# Design review of an antibody Fv against the Grb7 Ras-associating domain

The target was the Ras-associating domain of human growth factor receptor-bound protein 7 (Grb7), a signalling adaptor.

Target sequence: RPHVVKVYSEDGACRSVEVAAGATARHVCEMLVQRAHALSDETWGLVECHPHLALERGLEDHESVVEVQAAWPVGGDSRFVFRKNFA

Starting Fv: VH: QVQLQESGPGLVKPSQTLSLTCSFSGFSLSEENVIVGWIRQPSGKGLEWLAYIYWNDEKSYNPSLKSRLTISKDTSKNQVSLKITSVTAADTAVYFCARDLQGALYYWGQGTLVTVSS VL: DIQMTQSTSSLSASVGDRVTITCRASQRVGRFLAWYQQKPGKAVKLLIYYGSNLKSGVPSRFSGSGSGTDYTLTISSLQQEDFATYFCQQVYSSSTTFGQGTKLEIK

Here is the predicted structure of the unmutated complex.
Amino acid sequence: RPHVVKVYSEDGACRSVEVAAGATARHVCEMLVQRAHALSDETWGLVECHPHLALERGLEDHESVVEVQAAWPVGGDSRFVFRKNFA
Amino acid sequence: QVQLQESGPGLVKPSQTLSLTCSFSGFSLSEENVIVGWIRQPSGKGLEWLAYIYWNDEKSYNPSLKSRLTISKDTSKNQVSLKITSVTAADTAVYFCARDLQGALYYWGQGTLVTVSS
Amino acid sequence: DIQMTQSTSSLSASVGDRVTITCRASQRVGRFLAWYQQKPGKAVKLLIYYGSNLKSGVPSRFSGSGSGTDYTLTISSLQQEDFATYFCQQVYSSSTTFGQGTKLEIK
């Protein structure tokens, strides 16, 4: 069953990505690199951002994007950000 | 290098308004993602969150006290203020200001005692 | 409203003991939880943020973990300077709340 995950870029643009329940952060990054025509020699990652908590955390490649989102605080403005040079 | 310091009246009579000021250094209210909060602690008791103010002037209040609380900021003075109206003896406590960072109250002031007494 | 309950108000232990302080949430808060230390007459000090991350400068004998609605702070080998009151805080909801505190005393 597909899930829709919103991912923001650093310029504020938002993209919706349709993924399977087990989709990893690496898989989502690969989809976004292809769609954005990003340079292939750059390192890209997903970051979960919680501005209401002044909290950011980079996802490891193997983490399930759907499971991470499901654990987010209710009523906050939590989001995924697609960011380059994130280790 | 980050420091916060509370300033308050020490003694307030019942029914009056309690006014508190947090002065701080090592960060500026003009910076993005700055969050400053107020917490209180009655003598020998636990911690109670009162309010947050965000860099974008958004505010959140403890729902049980919201009708009596006003938080505000003065960016040019690098200060945050809290007012509590219609105080009673239940408002006697040590009042702390703190900076929220990384999902926690990362830097705390030393606290200022406020006693509500006739 | 998410209630955080520290059912043990006071705990006695000796230097060198392994100590566990428990905080129970009225619902799951995941990693959106912090732990604080307070000594008499001192400022409150952050120990653990985001469930298990140590603040810089906090000794590695402190650790945080959780399962379901139960969250624990563990001190692996108690030191003289660790006698204090410990508070948990949930930051999962926009109305953040603290546990009542657990006072750790010399046996």

The site comprised two stretches of the target. One ran from E48 to R57, with charged ends flanking H50, P51, H52, L53, A54 and L55. The other led from A71, in a helix, through a loop of W72, P73, V74, G75, G76 and D77.

Every structure here, like every gain, loss or tie, was computed rather than measured. Each mutant was made from and compared with the incumbent, the best design at that point. Residues are numbered sequentially along each chain, and those without a heavy-chain or light-chain label belong to the target.

## The light-chain aromatics and the heavy-chain loops

The predicted binding call for heavy-chain Q102V with light-chain Y92F was essentially no change, so the starting design remained the incumbent. In CDR-H3, valine kept the glutamine's backbone hydrogen bond to target A54 and added one to L53. In CDR-L3, phenylalanine lost the tyrosine's hydrogen bond to the W72 backbone, but still lay against W72, P73 and V74 and gained a backbone bond to V74. Keeping the ring may have preserved most of that contact's value.

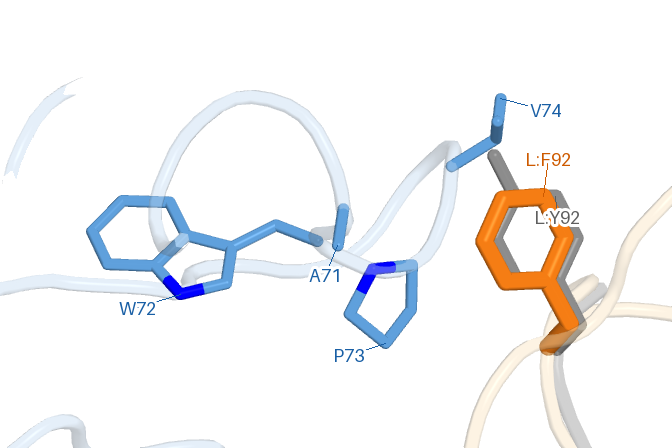
Light-chain Y92F beside target A71, W72, P73 and V74, with the old side chain gray, the new one orange and target residues blue. Dashes in these pictures mark polar contacts in a single prediction; the text goes by what most predictions agree on, which may be fewer bonds.

Modelled binding after heavy-chain Y54S and light-chain Y50E was far weaker, and the mutant was dropped. The first tyrosine, in CDR-H2, had rested on target H52. The second, in CDR-L2, had hydrogen-bonded to E48 and covered L55 and R57. No reliable pose emerged, so the loss of two rings and repulsion between the new glutamate and E48 remained only plausible causes.

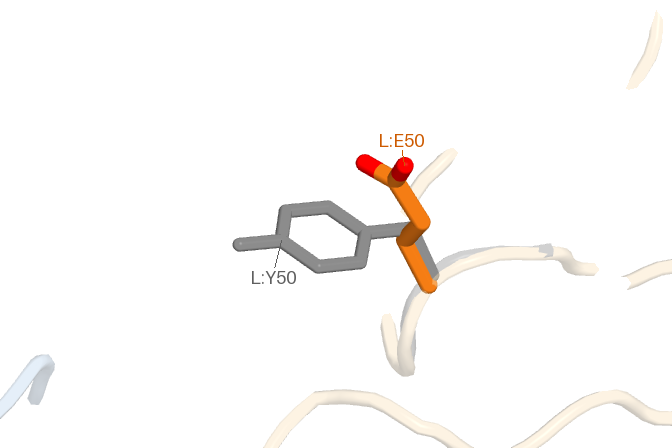
Light-chain Y50E, with the previous binder overlaid on the new pose.

What heavy-chain I35V and light-chain F32V did was sharply reduce predicted binding, and neither was kept. The CDR-H1 isoleucine had touched target H52, L53 and A54, and the CDR-L1 phenylalanine H50, L53 and P73. The mutant could not be placed with confidence, but two smaller side chains would probably have left L53 less enclosed.

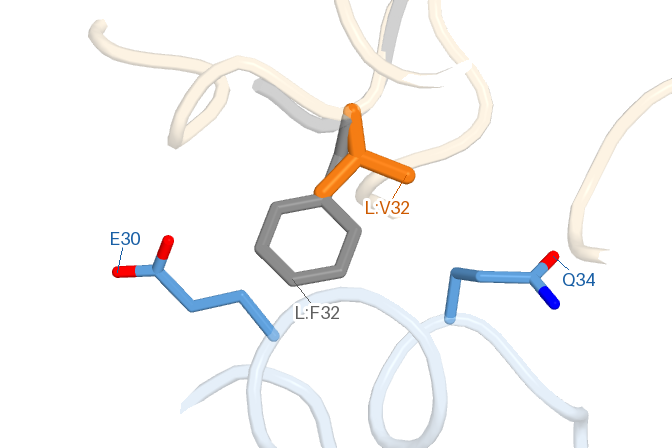
Light-chain F32V with target E30 and Q34, the previous binder overlaid on the new pose.

For heavy-chain Y54Q with light-chain V91F and Y92F, the computed call was a large loss, and the incumbent stood. The original residues had met target H52, L53 and the W72–V74 stretch, respectively, and the new pose was too uncertain to read. Since light-chain Y92F had been tolerated earlier, the likelier causes were removing the ring from H52 or crowding L53 with a phenylalanine.

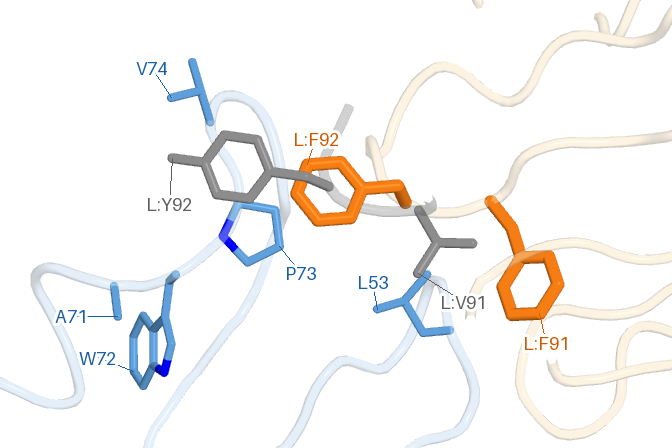
Light-chain Y92F and V91F with target L53, A71, W72, P73 and V74.

## CDR-H3 and the edge of CDR-L3

Predicted binding after heavy-chain Q102I alone was far weaker, with no dependable pose, and the edit was discarded. The glutamine had bonded to target A54 through its backbone, which isoleucine could in principle also do, and valine had been tolerated here in the first mutant. The contacts did not explain the difference.

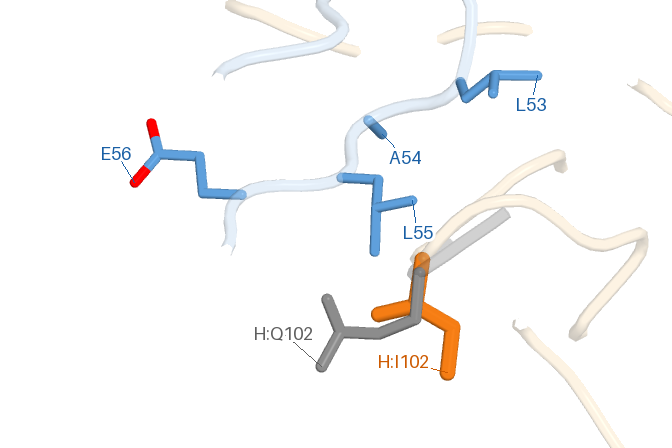
Heavy-chain Q102I with target L53, A54, L55 and E56.

Together, heavy-chain D100I and light-chain S94K greatly boosted modelled binding, and this mutant became the incumbent. The CDR-H3 aspartate had only grazed target L53 and A54, whereas isoleucine packed against L53. Neither serine nor lysine made a lasting contact from CDR-L3, and light-chain Y92 lost its packing on V74. Replacing a charge with a hydrophobic side chain beside a leucine was the likeliest benefit, although the edits were not tested separately.

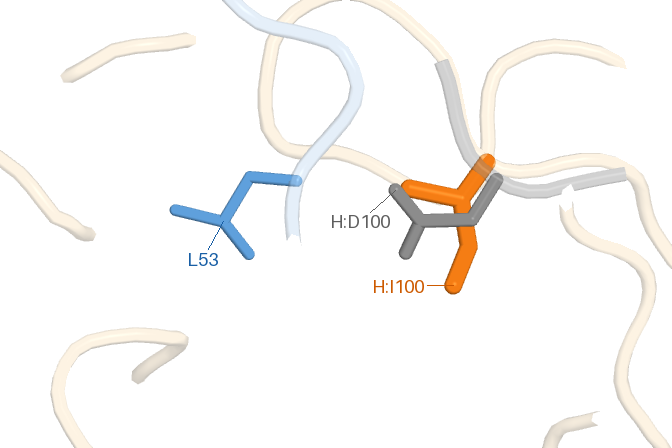
Heavy-chain D100I with target L53.

## The side chains around target L53

The predicted call for light-chain F32Q and Y50W was a large loss, and both were rejected. The phenylalanine had spanned target H50, L53, W72 and P73, while glutamine kept only P73 and hydrogen-bonded to the A71 backbone. Tryptophan retained the tyrosine's packing on L55 and R57 and reached H50 and L53, but lacked its bond to E48. The larger ring apparently could not make up for what the pair gave away.

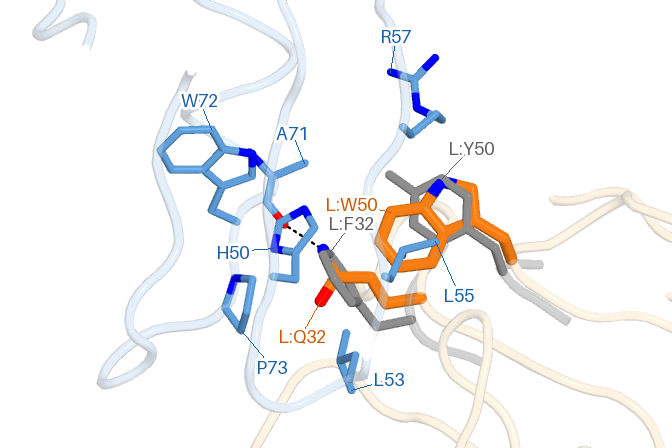
Light-chain Y50W and F32Q with target H50, L53, L55, R57, A71, W72 and P73.

Binding after heavy-chain I35L and L101V was computed to be weaker, so the incumbent held. Leucine met target L53 as isoleucine had, and the CDR-H3 valine, like its predecessor, only brushed L53 and A54. Elsewhere, heavy-chain I100 came off L53 and heavy-chain E58 approached the like-charged D77, though light-chain Y50 gained a hydrogen bond to R57. These conservative edits may have disturbed their neighbours' packing.

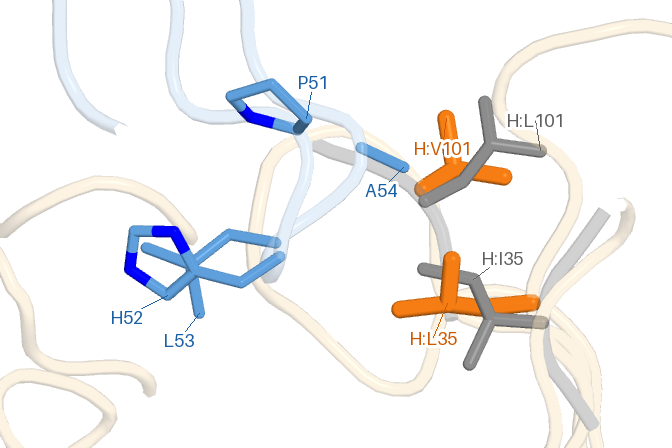
Heavy-chain I35L and L101V with target P51, H52, L53 and A54.

What heavy-chain E58K and I100L did alongside light-chain V91D was reduce expected binding, and the mutant was set aside. In CDR-H2, lysine formed a salt bridge with target D77 where glutamate had made no stable contact. Both other positions still touched L53, and light-chain Y50 traded its hydrogen bond to E48 for one to R57. Burying an aspartate against L53 plausibly cost more than the salt bridge returned.

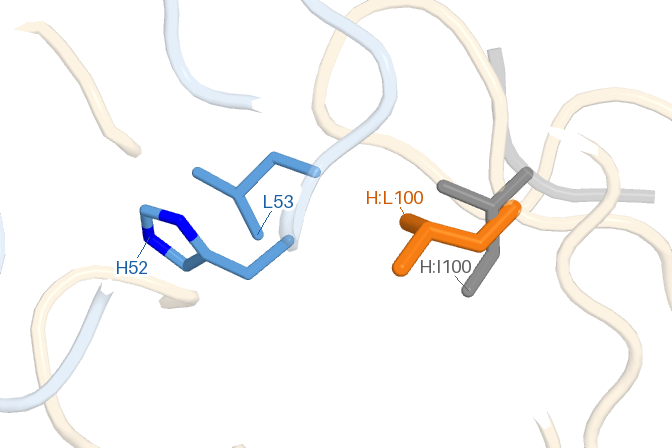
Heavy-chain I100L with target H52 and L53.

The modelled call for light-chain F32V alone was a large loss, so phenylalanine stayed. Valine reached only target P73, giving up H50, L53 and W72. Heavy-chain I100 also left L53, and light-chain Y92 lost its bond to the W72 backbone. New contacts, including a salt bridge from light-chain R31 to target E63, did not compensate. The ring seemed to bridge the two stretches of the site and keep its neighbours seated.

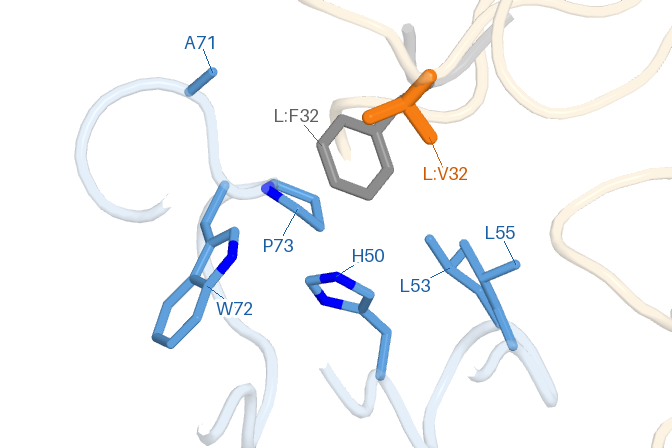
Light-chain F32V with target H50, L53, L55, A71, W72 and P73.

Predicted binding after heavy-chain L101A was slightly stronger, making this mutant the incumbent. Alanine, like leucine, scarcely reached target L53 and A54. However, heavy-chain W55 now met P51, light-chain Y50 hydrogen-bonded to R57, and light-chain Y92 formed a backbone bond with V74. The smaller side chain may have let the surrounding loops settle closer.

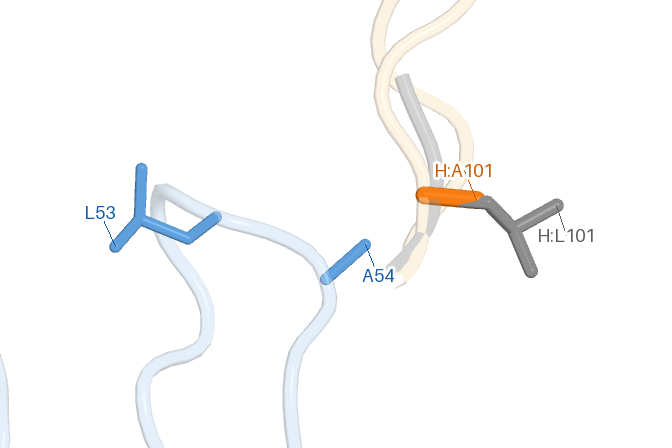
Heavy-chain L101A with target L53 and A54.

Heavy-chain I35S with light-chain S93F left computed binding about as it was, and neither was adopted. Serine gave up the isoleucine's contacts with target H52, L53 and A54, while the CDR-L3 phenylalanine turned a glancing contact with V74 into packing. Heavy-chain E58 picked up H52 and heavy-chain Q102 bonded to the L53 backbone, but light-chain Y92 lost its bond to W72. Gains and losses may have cancelled.

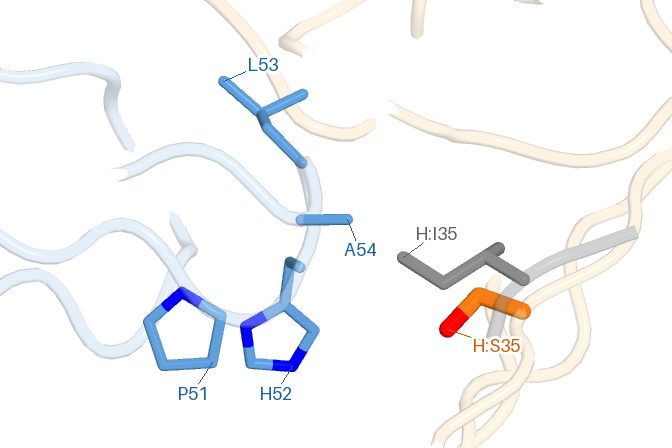
Heavy-chain I35S with target P51, H52, L53 and A54.

## The target loop from W72 to D77

The predicted call for heavy-chain E58K alone was no real change, and the incumbent stayed. The edit removed a negative charge from beside target D77, but the lysine hardly touched that aspartate. Relieving the repulsion was apparently worth little by itself.

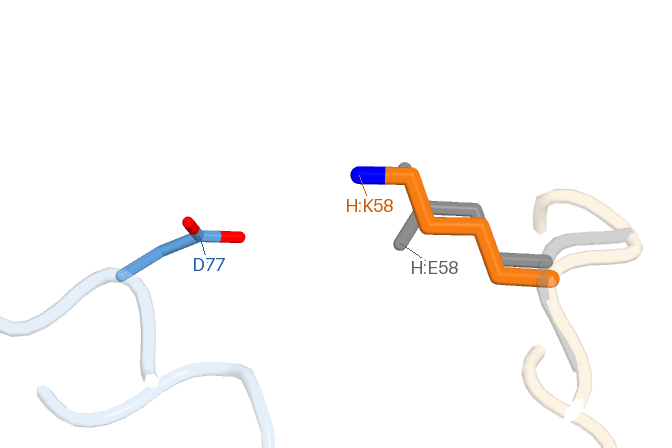
Heavy-chain E58K with target D77.

Modelled binding after heavy-chain E58K and S60D with light-chain V91L was slightly stronger, and all three were carried forward. This time the lysine replaced the repulsion with a salt bridge to target D77. Heavy-chain position 60, also in CDR-H2, made no consistent contact before or after. Leucine kept the valine's packing on L53, and light-chain F32 extended onto L55. Either the charge pair or a fuller hydrophobic fit could have helped.

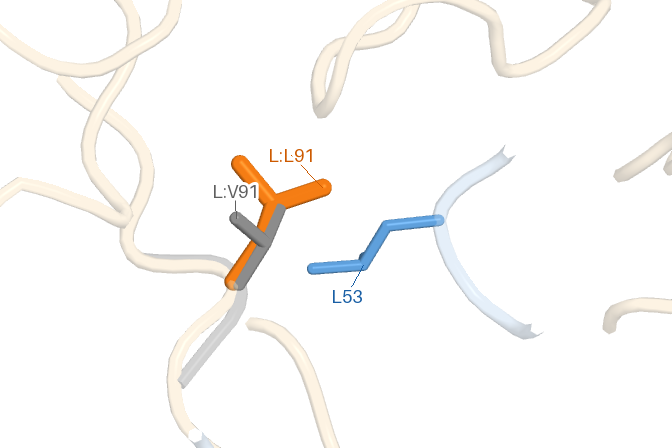
Light-chain V91L with target L53.

What light-chain Y50Q, Y92I and K94D did was greatly reduce predicted binding, leaving the incumbent in place. Glutamine kept target L55 but lost the hydrogen bonds to E48 and R57. Isoleucine held P73 but neither W72 nor V74. The lysine had by then come to lie on G75 and bond to its backbone, contacts that aspartate did not keep. Losing both tyrosines probably mattered most, though the edits could not be separated.

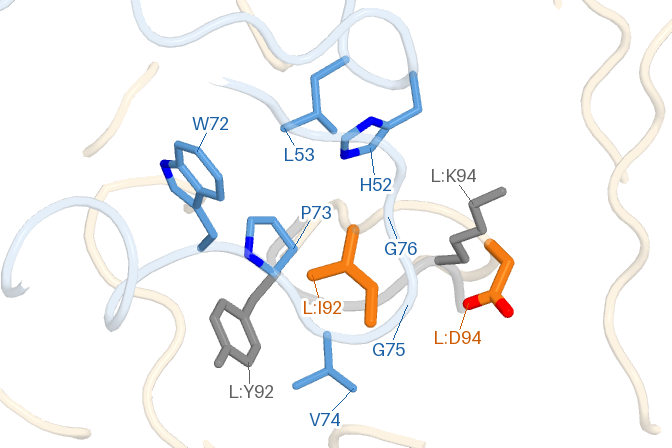
Light-chain Y92I and K94D with target H52, L53 and W72 through G76.

## The interface as a whole

The best design carried heavy-chain E58K, S60D, D100I and L101A with light-chain V91L and S94K. It was predicted to bind far better than the starting Fv, with a confidently modelled interface.

Final Fv: VH: QVQLQESGPGLVKPSQTLSLTCSFSGFSLSEENVIVGWIRQPSGKGLEWLAYIYWNDKKDYNPSLKSRLTISKDTSKNQVSLKITSVTAADTAVYFCARIAQGALYYWGQGTLVTVSS VL: DIQMTQSTSSLSASVGDRVTITCRASQRVGRFLAWYQQKPGKAVKLLIYYGSNLKSGVPSRFSGSGSGTDYTLTISSLQQEDFATYFCQQLYSKSTTFGQGTKLEIK

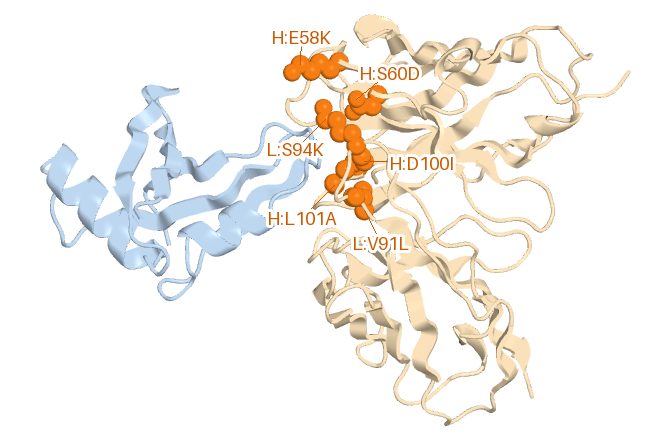
The whole final complex, with the target pale blue, the binder pale orange and side chains that differ from the start as orange spheres.

The predictions favored a hydrophobic enclosure for target L53, built from isoleucine at heavy-chain 100, leucine or valine at light-chain 91, and phenylalanine at light-chain 32. On either side they favored aromatic rings: tyrosine at light-chain 50 to cover L55 and bond to E48 and R57, and tyrosine or phenylalanine at light-chain 92 along W72–V74. Heavy-chain Y54 and W55 covered H52 and P51, while heavy-chain Q102 and G103 paired with the target backbone. Smaller predicted gains came with alanine at heavy-chain 101 and, only alongside other edits, lysine at heavy-chain 58 facing D77.

The predictions most clearly disfavored valine at light-chain 32 and isoleucine at heavy-chain 102, each tested alone. Combined mutants also argued against placing an acidic side chain beside target L53, or removing the rings at light-chain 50, light-chain 92 and heavy-chain 54.